Student: What surface of the target does the binder cover?

Tutor: A largely helical patch of ribosome hibernation promoting factor from an unclassified Lentisphaerota bacterium, where hydrophobic side chains sit among charged ones. Nothing is measured in a lab: structures are predicted, and each effect is judged by a model's interface score.

Student: Here is the target: MEVIISGRHLDIDDALREYIQEKLARLEDEYPKLTTARVVLEFERSWRVVEAHIHGKHLTLDATAKSRDFAASVDSVIDKLERQLRKHLERIQEHRLSGREQNIVNPPEEPVEDDDFEDDFELEELEEEVVETAE

And the starting binder: SPEEEARRRRRADEMLRLARRSIRRNPGQPERTYRQFHNLFGGGSPDIEAYLRERFEAIVAAL

Predicted starting complex, target first:
């Protein structure tokens, strides 16, 4: 997997670079068909922001996290990517197991929206949309 | 809390594993390597700091 790590207005020391590379290498061990990873690090006031964009065969993953230190932000991004990968692999594996039964249901073309945040987003969006529509 | 202490311990162990690998790859400046990883992972409780220092000295002694 090709890994590109860049900082916006910051220098990335060897320890931070090795940490990110190690985490991405662990993801590649779980899904060897990953091809590229781009990681962008940035300060946002007091926050350490990490943004990752990963591509693989028939797969695109994006995640962002911020915290008070870059290692924690990297951990959060990797956790988000790993959850997306695991859901993707489980759908593929479920289709393979059903292959003897020939389940033709295709996986979603985009990353699966995570159910653990969907209720909060929909409630907030629905309230705003209903107010605008009622006018 | 016991869960937070366990998380900090796992984080310290991850730091040590990465630092050891980095030191073995480039053993000329083990103190510099330790400082970079320590800065990256942030500070811990006195117990965690003592654990980190003990394990780091063992890594260097094994070189």
């Amino acid at each position: 997997m090709e890994v590109i790590i860049s900082g916006r207005h910051l220098d990335i020391d060897d320890a931070l670079r090795e940490y990110i590379q190690e985490k991405l290498a662990r993801l590649e061990d779980e899904y060897p068909k990953l091809t590229t990873a781009r990681v962008v690090l940035e300060f946002e006031r007091s926050w350490r922001v990490v943004e990752a964009h990963i591509h693989g065969k028939h797969l695109t993953l994006d995640a962002t996290a911020k915290s008070r230190d870059f290692a924690a932000s990297v951990d959060s991004v990797i956790d988000k990517l790993e959850r997306q990968l695991r859901k993707h692999l489980e759908r593929i594996q479920e289709h393979r197991l059903s292959g003897r039964e020939q389940n033709i249901v295709n996986p979603p073309e985009e990353p699966v929206e995570d159910d653990d945040f969907e209720d909060d987003f929909e409630l907030e969006e629905l309230e705003e949309e209903v107010v605008e529509t009622a006018e | 809390s016991p869960e937070e202490e366990a998380r900090r311990r796992r984080r310290a162990d991850e730091m040590l594993r990465l630092a050891r690998r980095s030191i073995r790859r480039n053993p000329g400046q083990p103190e510099r390597t330790y400082r970079q990883f320590h800065n990256l992972f942030g500070g811990g409780s006195p117990d965690i700091e003592a654990y980190l220092r003990e394990r780091f000295e063992a890594i260097v002694a094994a070189l």

What does S22L/Q29E do?

Tutor: It ranks better and becomes the running best. In binder helix 1, Ser22 only grazes the target's Glu18, whereas leucine rests against both Asp14 and Glu18, plausibly covering their carbon portions. Loop position 29 makes no lasting contact either way. Leucine is the likelier cause, though the mutations arrive together.

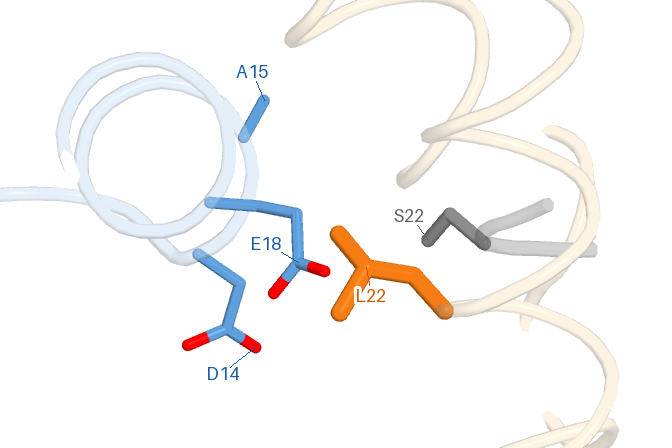
S22L beside the target's Asp14, Ala15 and Glu18, with the old side chain gray, the new one orange and target residues blue. Dashes in these pictures mark polar contacts in a single prediction; some don't hold up in repeat predictions, and the text doesn't count them.

Student: What about R17L/Q36T?

Tutor: A large predicted loss, with no reliable placement of the binder. Leucine cannot keep Arg17's salt bridge to the target's Glu22. In helix 2, Gln36 touches the target's Asp13 and hydrogen-bonds to its Ala15 backbone, which shorter threonine may not reach. Either mutation could be responsible.

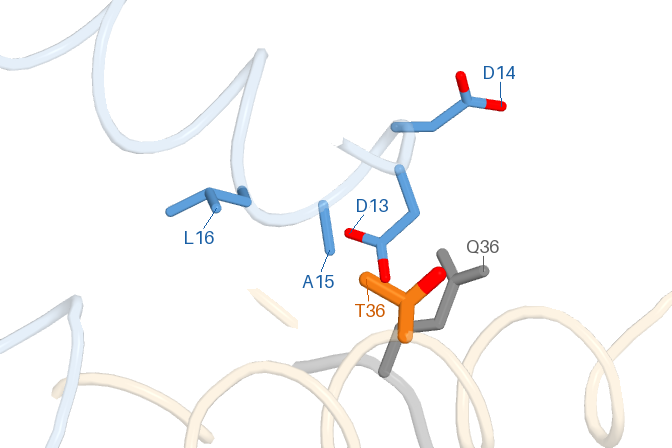
Q36T with the target's Asp13, Asp14, Ala15 and Leu16.

Student: And R11A/Q36W?

Tutor: It ranks far worse, and the docking is uncertain. Alanine removes the helix 1 salt bridge from Arg11 to the target's Asp75, while tryptophan may be too bulky for Gln36's place. Their effects cannot be separated.

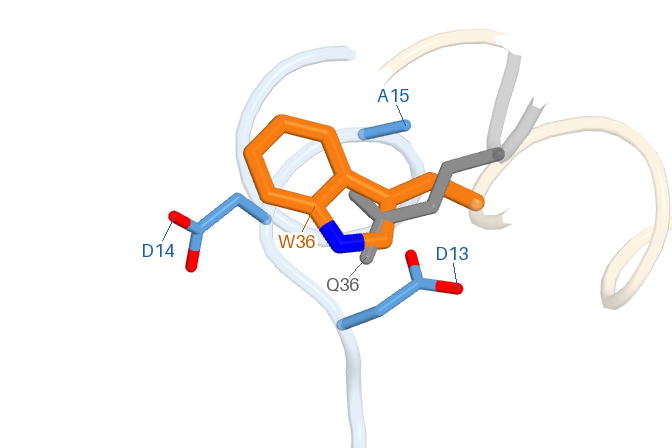
Q36W near the target's Asp13, Asp14 and Ala15.

Student: How does L22R/Q36V fare?

Tutor: Predicted affinity falls sharply, and no dependable complex emerges. Arginine might seem suited to the target's Asp14 and Glu18, but it gives up leucine's hydrophobic contact with them. Valine, meanwhile, lacks Gln36's hydrogen-bonding amide and is less comfortable in a helix.

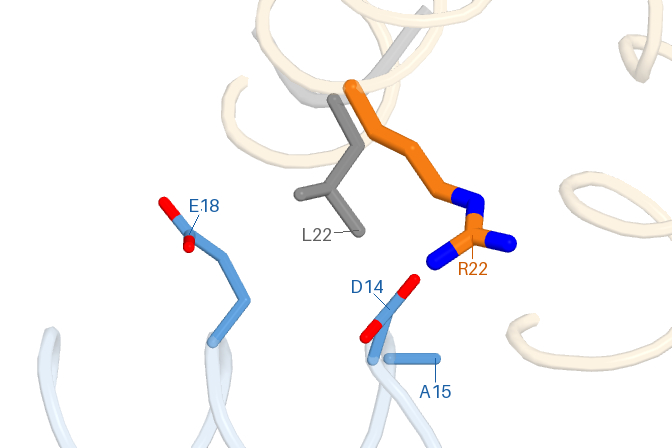
L22R laid onto the earlier design's pose, beside the target's Asp14, Ala15 and Glu18.

Student: What happens with E14K/F37Q?

Tutor: It is far inferior by the score, with the binder's position unresolved. Its Glu14, in helix 1, lies against the target's Tyr19 and pairs with Lys23, which lysine would probably repel. Glutamine also replaces the helix 2 ring that meets the target's Ala15 and Glu18.

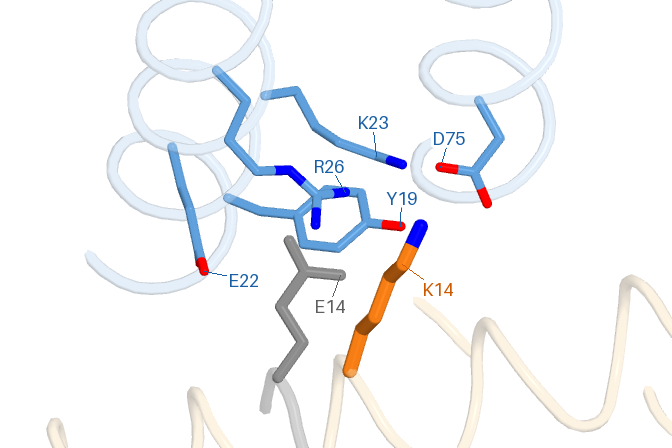
E14K among the target's Tyr19, Glu22, Lys23, Arg26 and Asp75.

Student: And F37A alone?

Tutor: A large predicted gain, making this the running best. Alanine only brushes the target's Ala15, but neighboring contacts shift. The binder's Leu18 now reaches Ala15 instead of Glu22, and its Glu14 hydrogen-bonds to Tyr19, although Arg11's salt bridge and Gln36's hydrogen bond disappear. Perhaps the ring was keeping the helices from settling against the target.

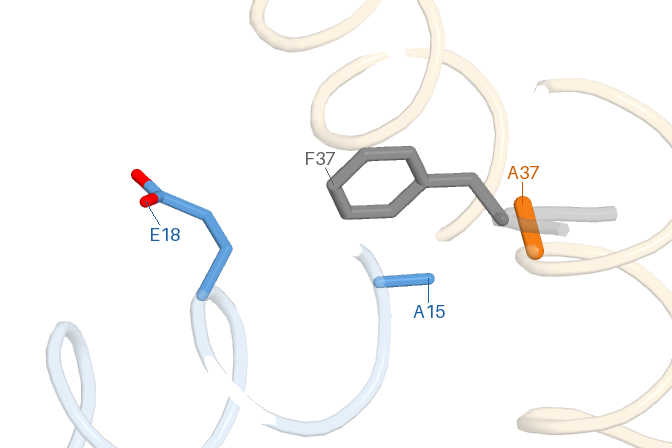
F37A facing the target's Ala15 and Glu18.

Student: What does L18T/Q36N do?

Tutor: It ranks much worse, and the model cannot place it with confidence. Leu18, in binder helix 1, covers the target's Ala15, Glu18 and Tyr19, and small, polar threonine probably fills that space poorly. Asparagine also shortens the side chain touching the target's Asp13.

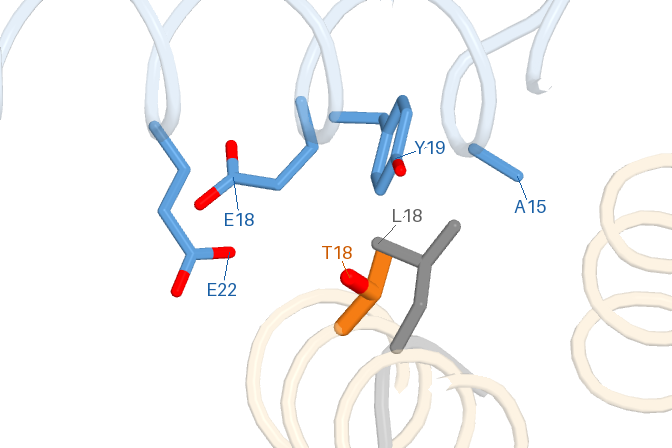
L18T with the target's Ala15, Glu18, Tyr19 and Glu22.

Student: How about E14P?

Tutor: It is expected to be a much weaker binder. Glutamate's hydrogen bond and packing with the target's Tyr19 go, as does its salt bridge to Lys23, and proline offers no stable contact in return. Proline also disrupts helices, so the damage may extend beyond those contacts.

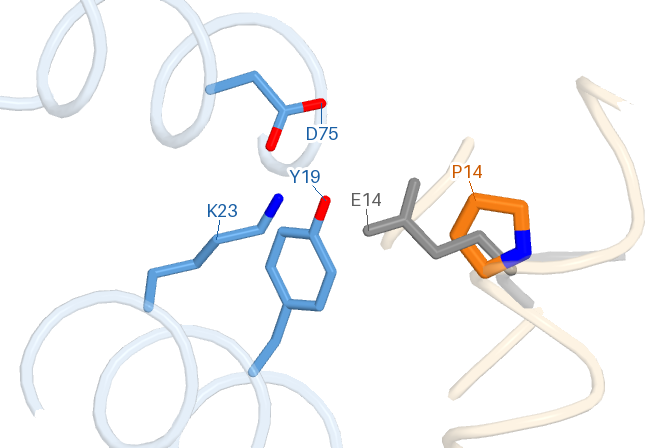
E14P near the target's Tyr19, Lys23 and Asp75.

Student: And L18F/E57D?

Tutor: It ranks about level, so the running best stands. Phenylalanine keeps leucine's partners and adds the target's Glu22, while Gln36 regains its hydrogen bond. However, the binder's Glu14 loses its Tyr19 packing and Lys23 salt bridge, and Arg21 its bridge to Glu18. These shifts may cancel. Position 57, in helix 3, stays off the interface.

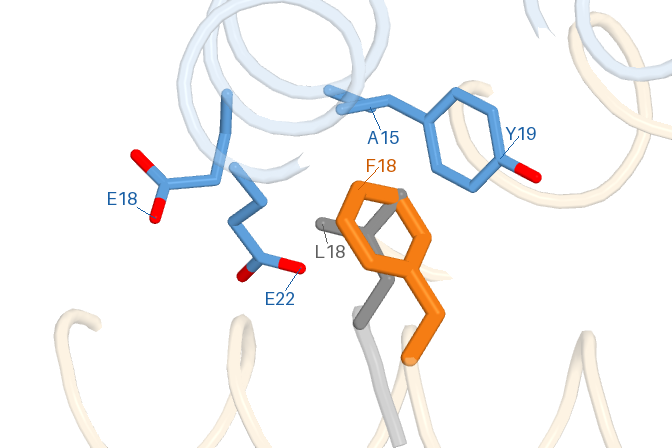
L18F against the target's Ala15, Glu18, Tyr19 and Glu22.

Student: What about L18F/R25P?

Tutor: Predicted affinity drops steeply. Phenylalanine still meets the target's Ala15, Glu18 and Tyr19, but proline erases Arg25's salt bridge to Glu18 and may distort helix 1. Since the previous variant tolerates L18F, R25P is the likely cause.

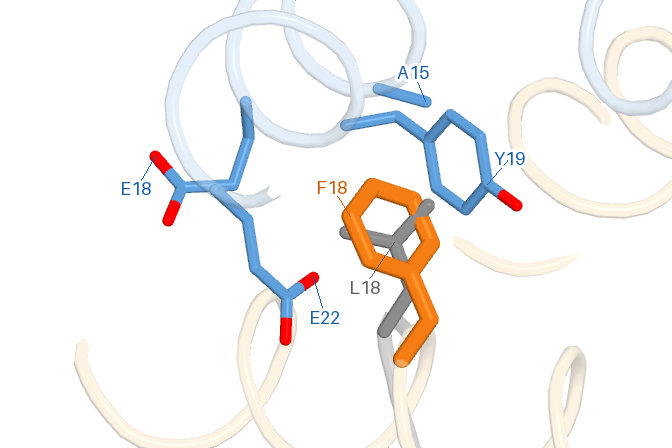
L18F alongside the target's Ala15, Glu18, Tyr19 and Glu22.

Student: And L22S, back to the starting residue?

Tutor: It ranks far worse, leaving no trustworthy arrangement of the chains. Leucine spans the target's Asp14, Ala15 and Glu18, and serine is presumably too small and polar to substitute. This lone mutation shows that Leu22 matters to the running best.

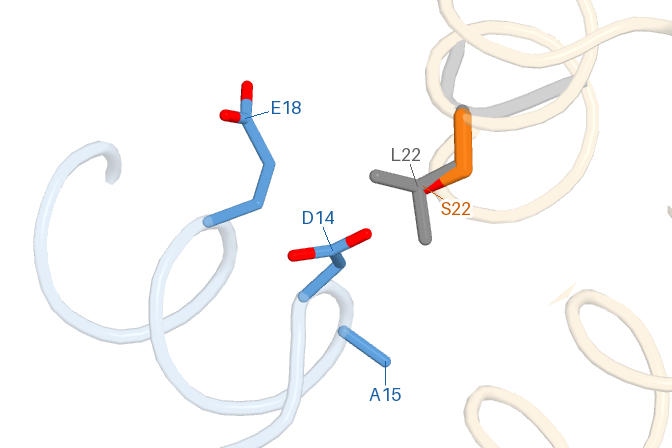
L22S superimposed on the earlier design's pose, near the target's Asp14, Ala15 and Glu18.

Student: What comes of Q36S/L40A?

Tutor: A large predicted loss. Serine keeps contact with the target's Asp13 and adds hydrogen bonds to the backbone of Asp14 and Ala15. But Leu40, in binder helix 2, nestles among the target's Ala15, Leu16, Tyr19, Phe70 and Ala71, with backbone hydrogen bonds to the last two. Alanine retains only the Leu16 contact and the Ala71 bond, so an underfilled pocket is the probable explanation.

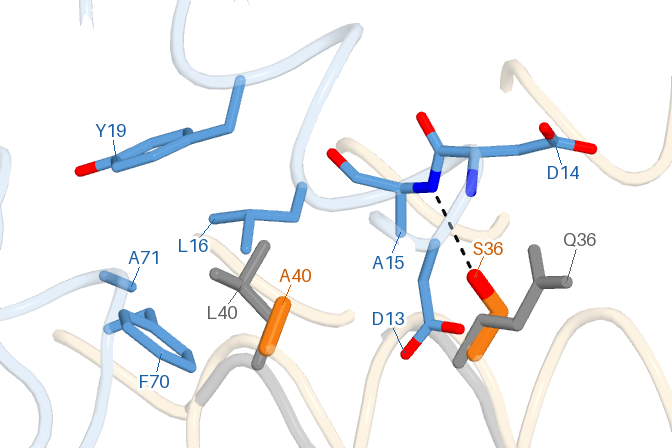
L40A and Q36S with the target's Asp13, Asp14, Ala15, Leu16, Tyr19, Phe70 and Ala71.

Student: How does I23L/G43P do?

Tutor: It is superior by the score and becomes the running best. Neither position holds a contact with the target before or after, so contacts don't explain this. Leucine may favor helix 1, or proline may stiffen the loop after helix 2.

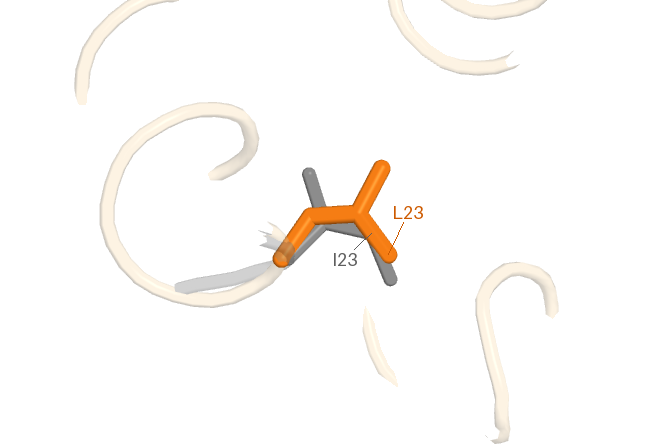
I23L, with no target residue close enough to draw.

Student: And L22H/L40V?

Tutor: It ranks much worse, without a credible docked structure. Histidine puts a polar ring where Leu22 covers the target's Asp14, Ala15 and Glu18. Valine is hydrophobic but may be too short for Leu40's pocket. Either could account for it.

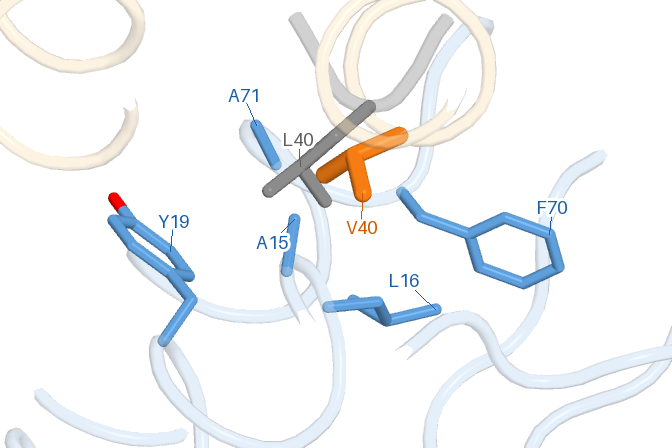
L40V among the target's Ala15, Leu16, Tyr19, Phe70 and Ala71.

Student: What about E14R/L40F?

Tutor: Predicted affinity falls a long way, and the binder's placement is doubtful. Arginine replaces the glutamate paired with the target's Lys23, setting positive against positive, while phenylalanine may overfill the pocket beside the target's Tyr19 and Phe70.

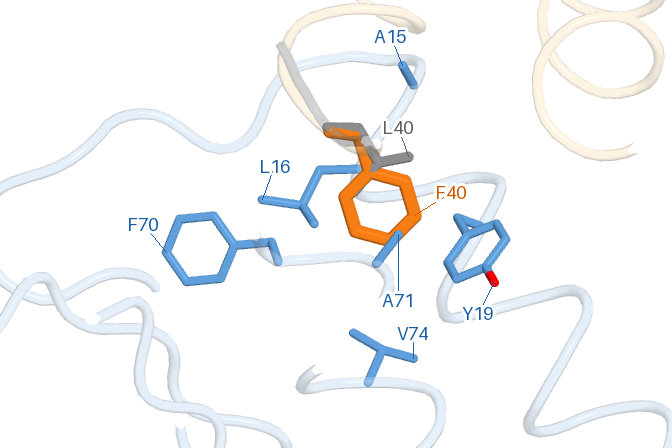
L40F laid onto the earlier design's pose, with the target's Ala15, Leu16, Tyr19, Phe70, Ala71 and Val74.

Student: And R21A/L40F?

Tutor: It is far inferior by the score, again with uncertain docking. Alanine removes Arg21's salt bridges from helix 1 to the target's Glu18 and Glu22. Both variants carrying L40F fare badly, consistent with crowding, but each also loses a charge pair, so the ring's share is unknown.

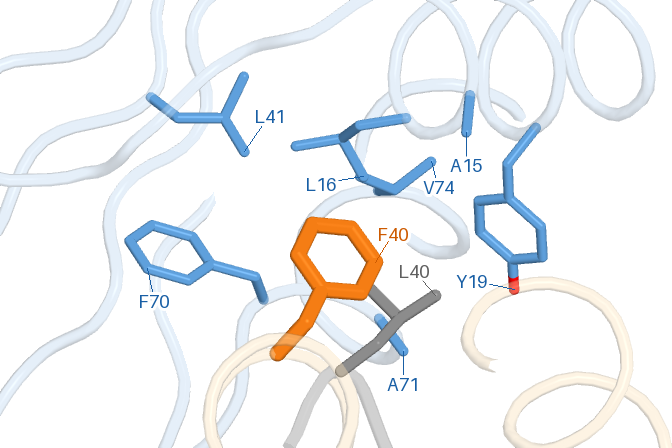
L40F surrounded by the target's Ala15, Leu16, Tyr19, Phe70, Ala71 and Val74.

Student: Which design is best overall?

Tutor: The one carrying S22L/I23L/Q29E/F37A/G43P, which ranks far better than the start and has a confidently predicted interface: SPEEEARRRRRADEMLRLARRLLRRNPGEPERTYRQAHNLFGPGSPDIEAYLRERFEAIVAAL

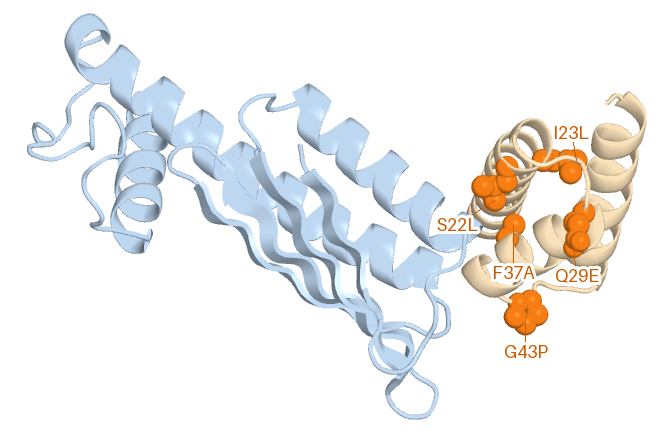
The final complex, with the target pale blue, the binder pale orange and side chains that differ from the start as orange spheres.

Student: So what does this target want from a binder?

Tutor: The predictions favor a hydrophobic center on the binder: Leu40 in the pocket by the target's Leu16, Tyr19 and Phe70, Leu18 over Ala15 and Tyr19, and Leu22 across Asp14, Ala15 and Glu18. Phenylalanine appears tolerable at 18, but at 37 small alanine does much better.

Around that center, they favor complementary charges. The binder's Glu14 pairs with the target's Lys23 and hydrogen-bonds to Tyr19. Its Arg17, Arg21 and Arg25 meet the acidic Glu18 and Glu22, and its Arg11 reaches Asp69 and Asp75.

They disfavor serine at 22 and proline at 14. Paired mutations also suggest, less firmly, avoiding proline at 25, positive charge at 14, losing the arginines, polar residues at 18 or 22, resizing Leu40 and replacing Gln36.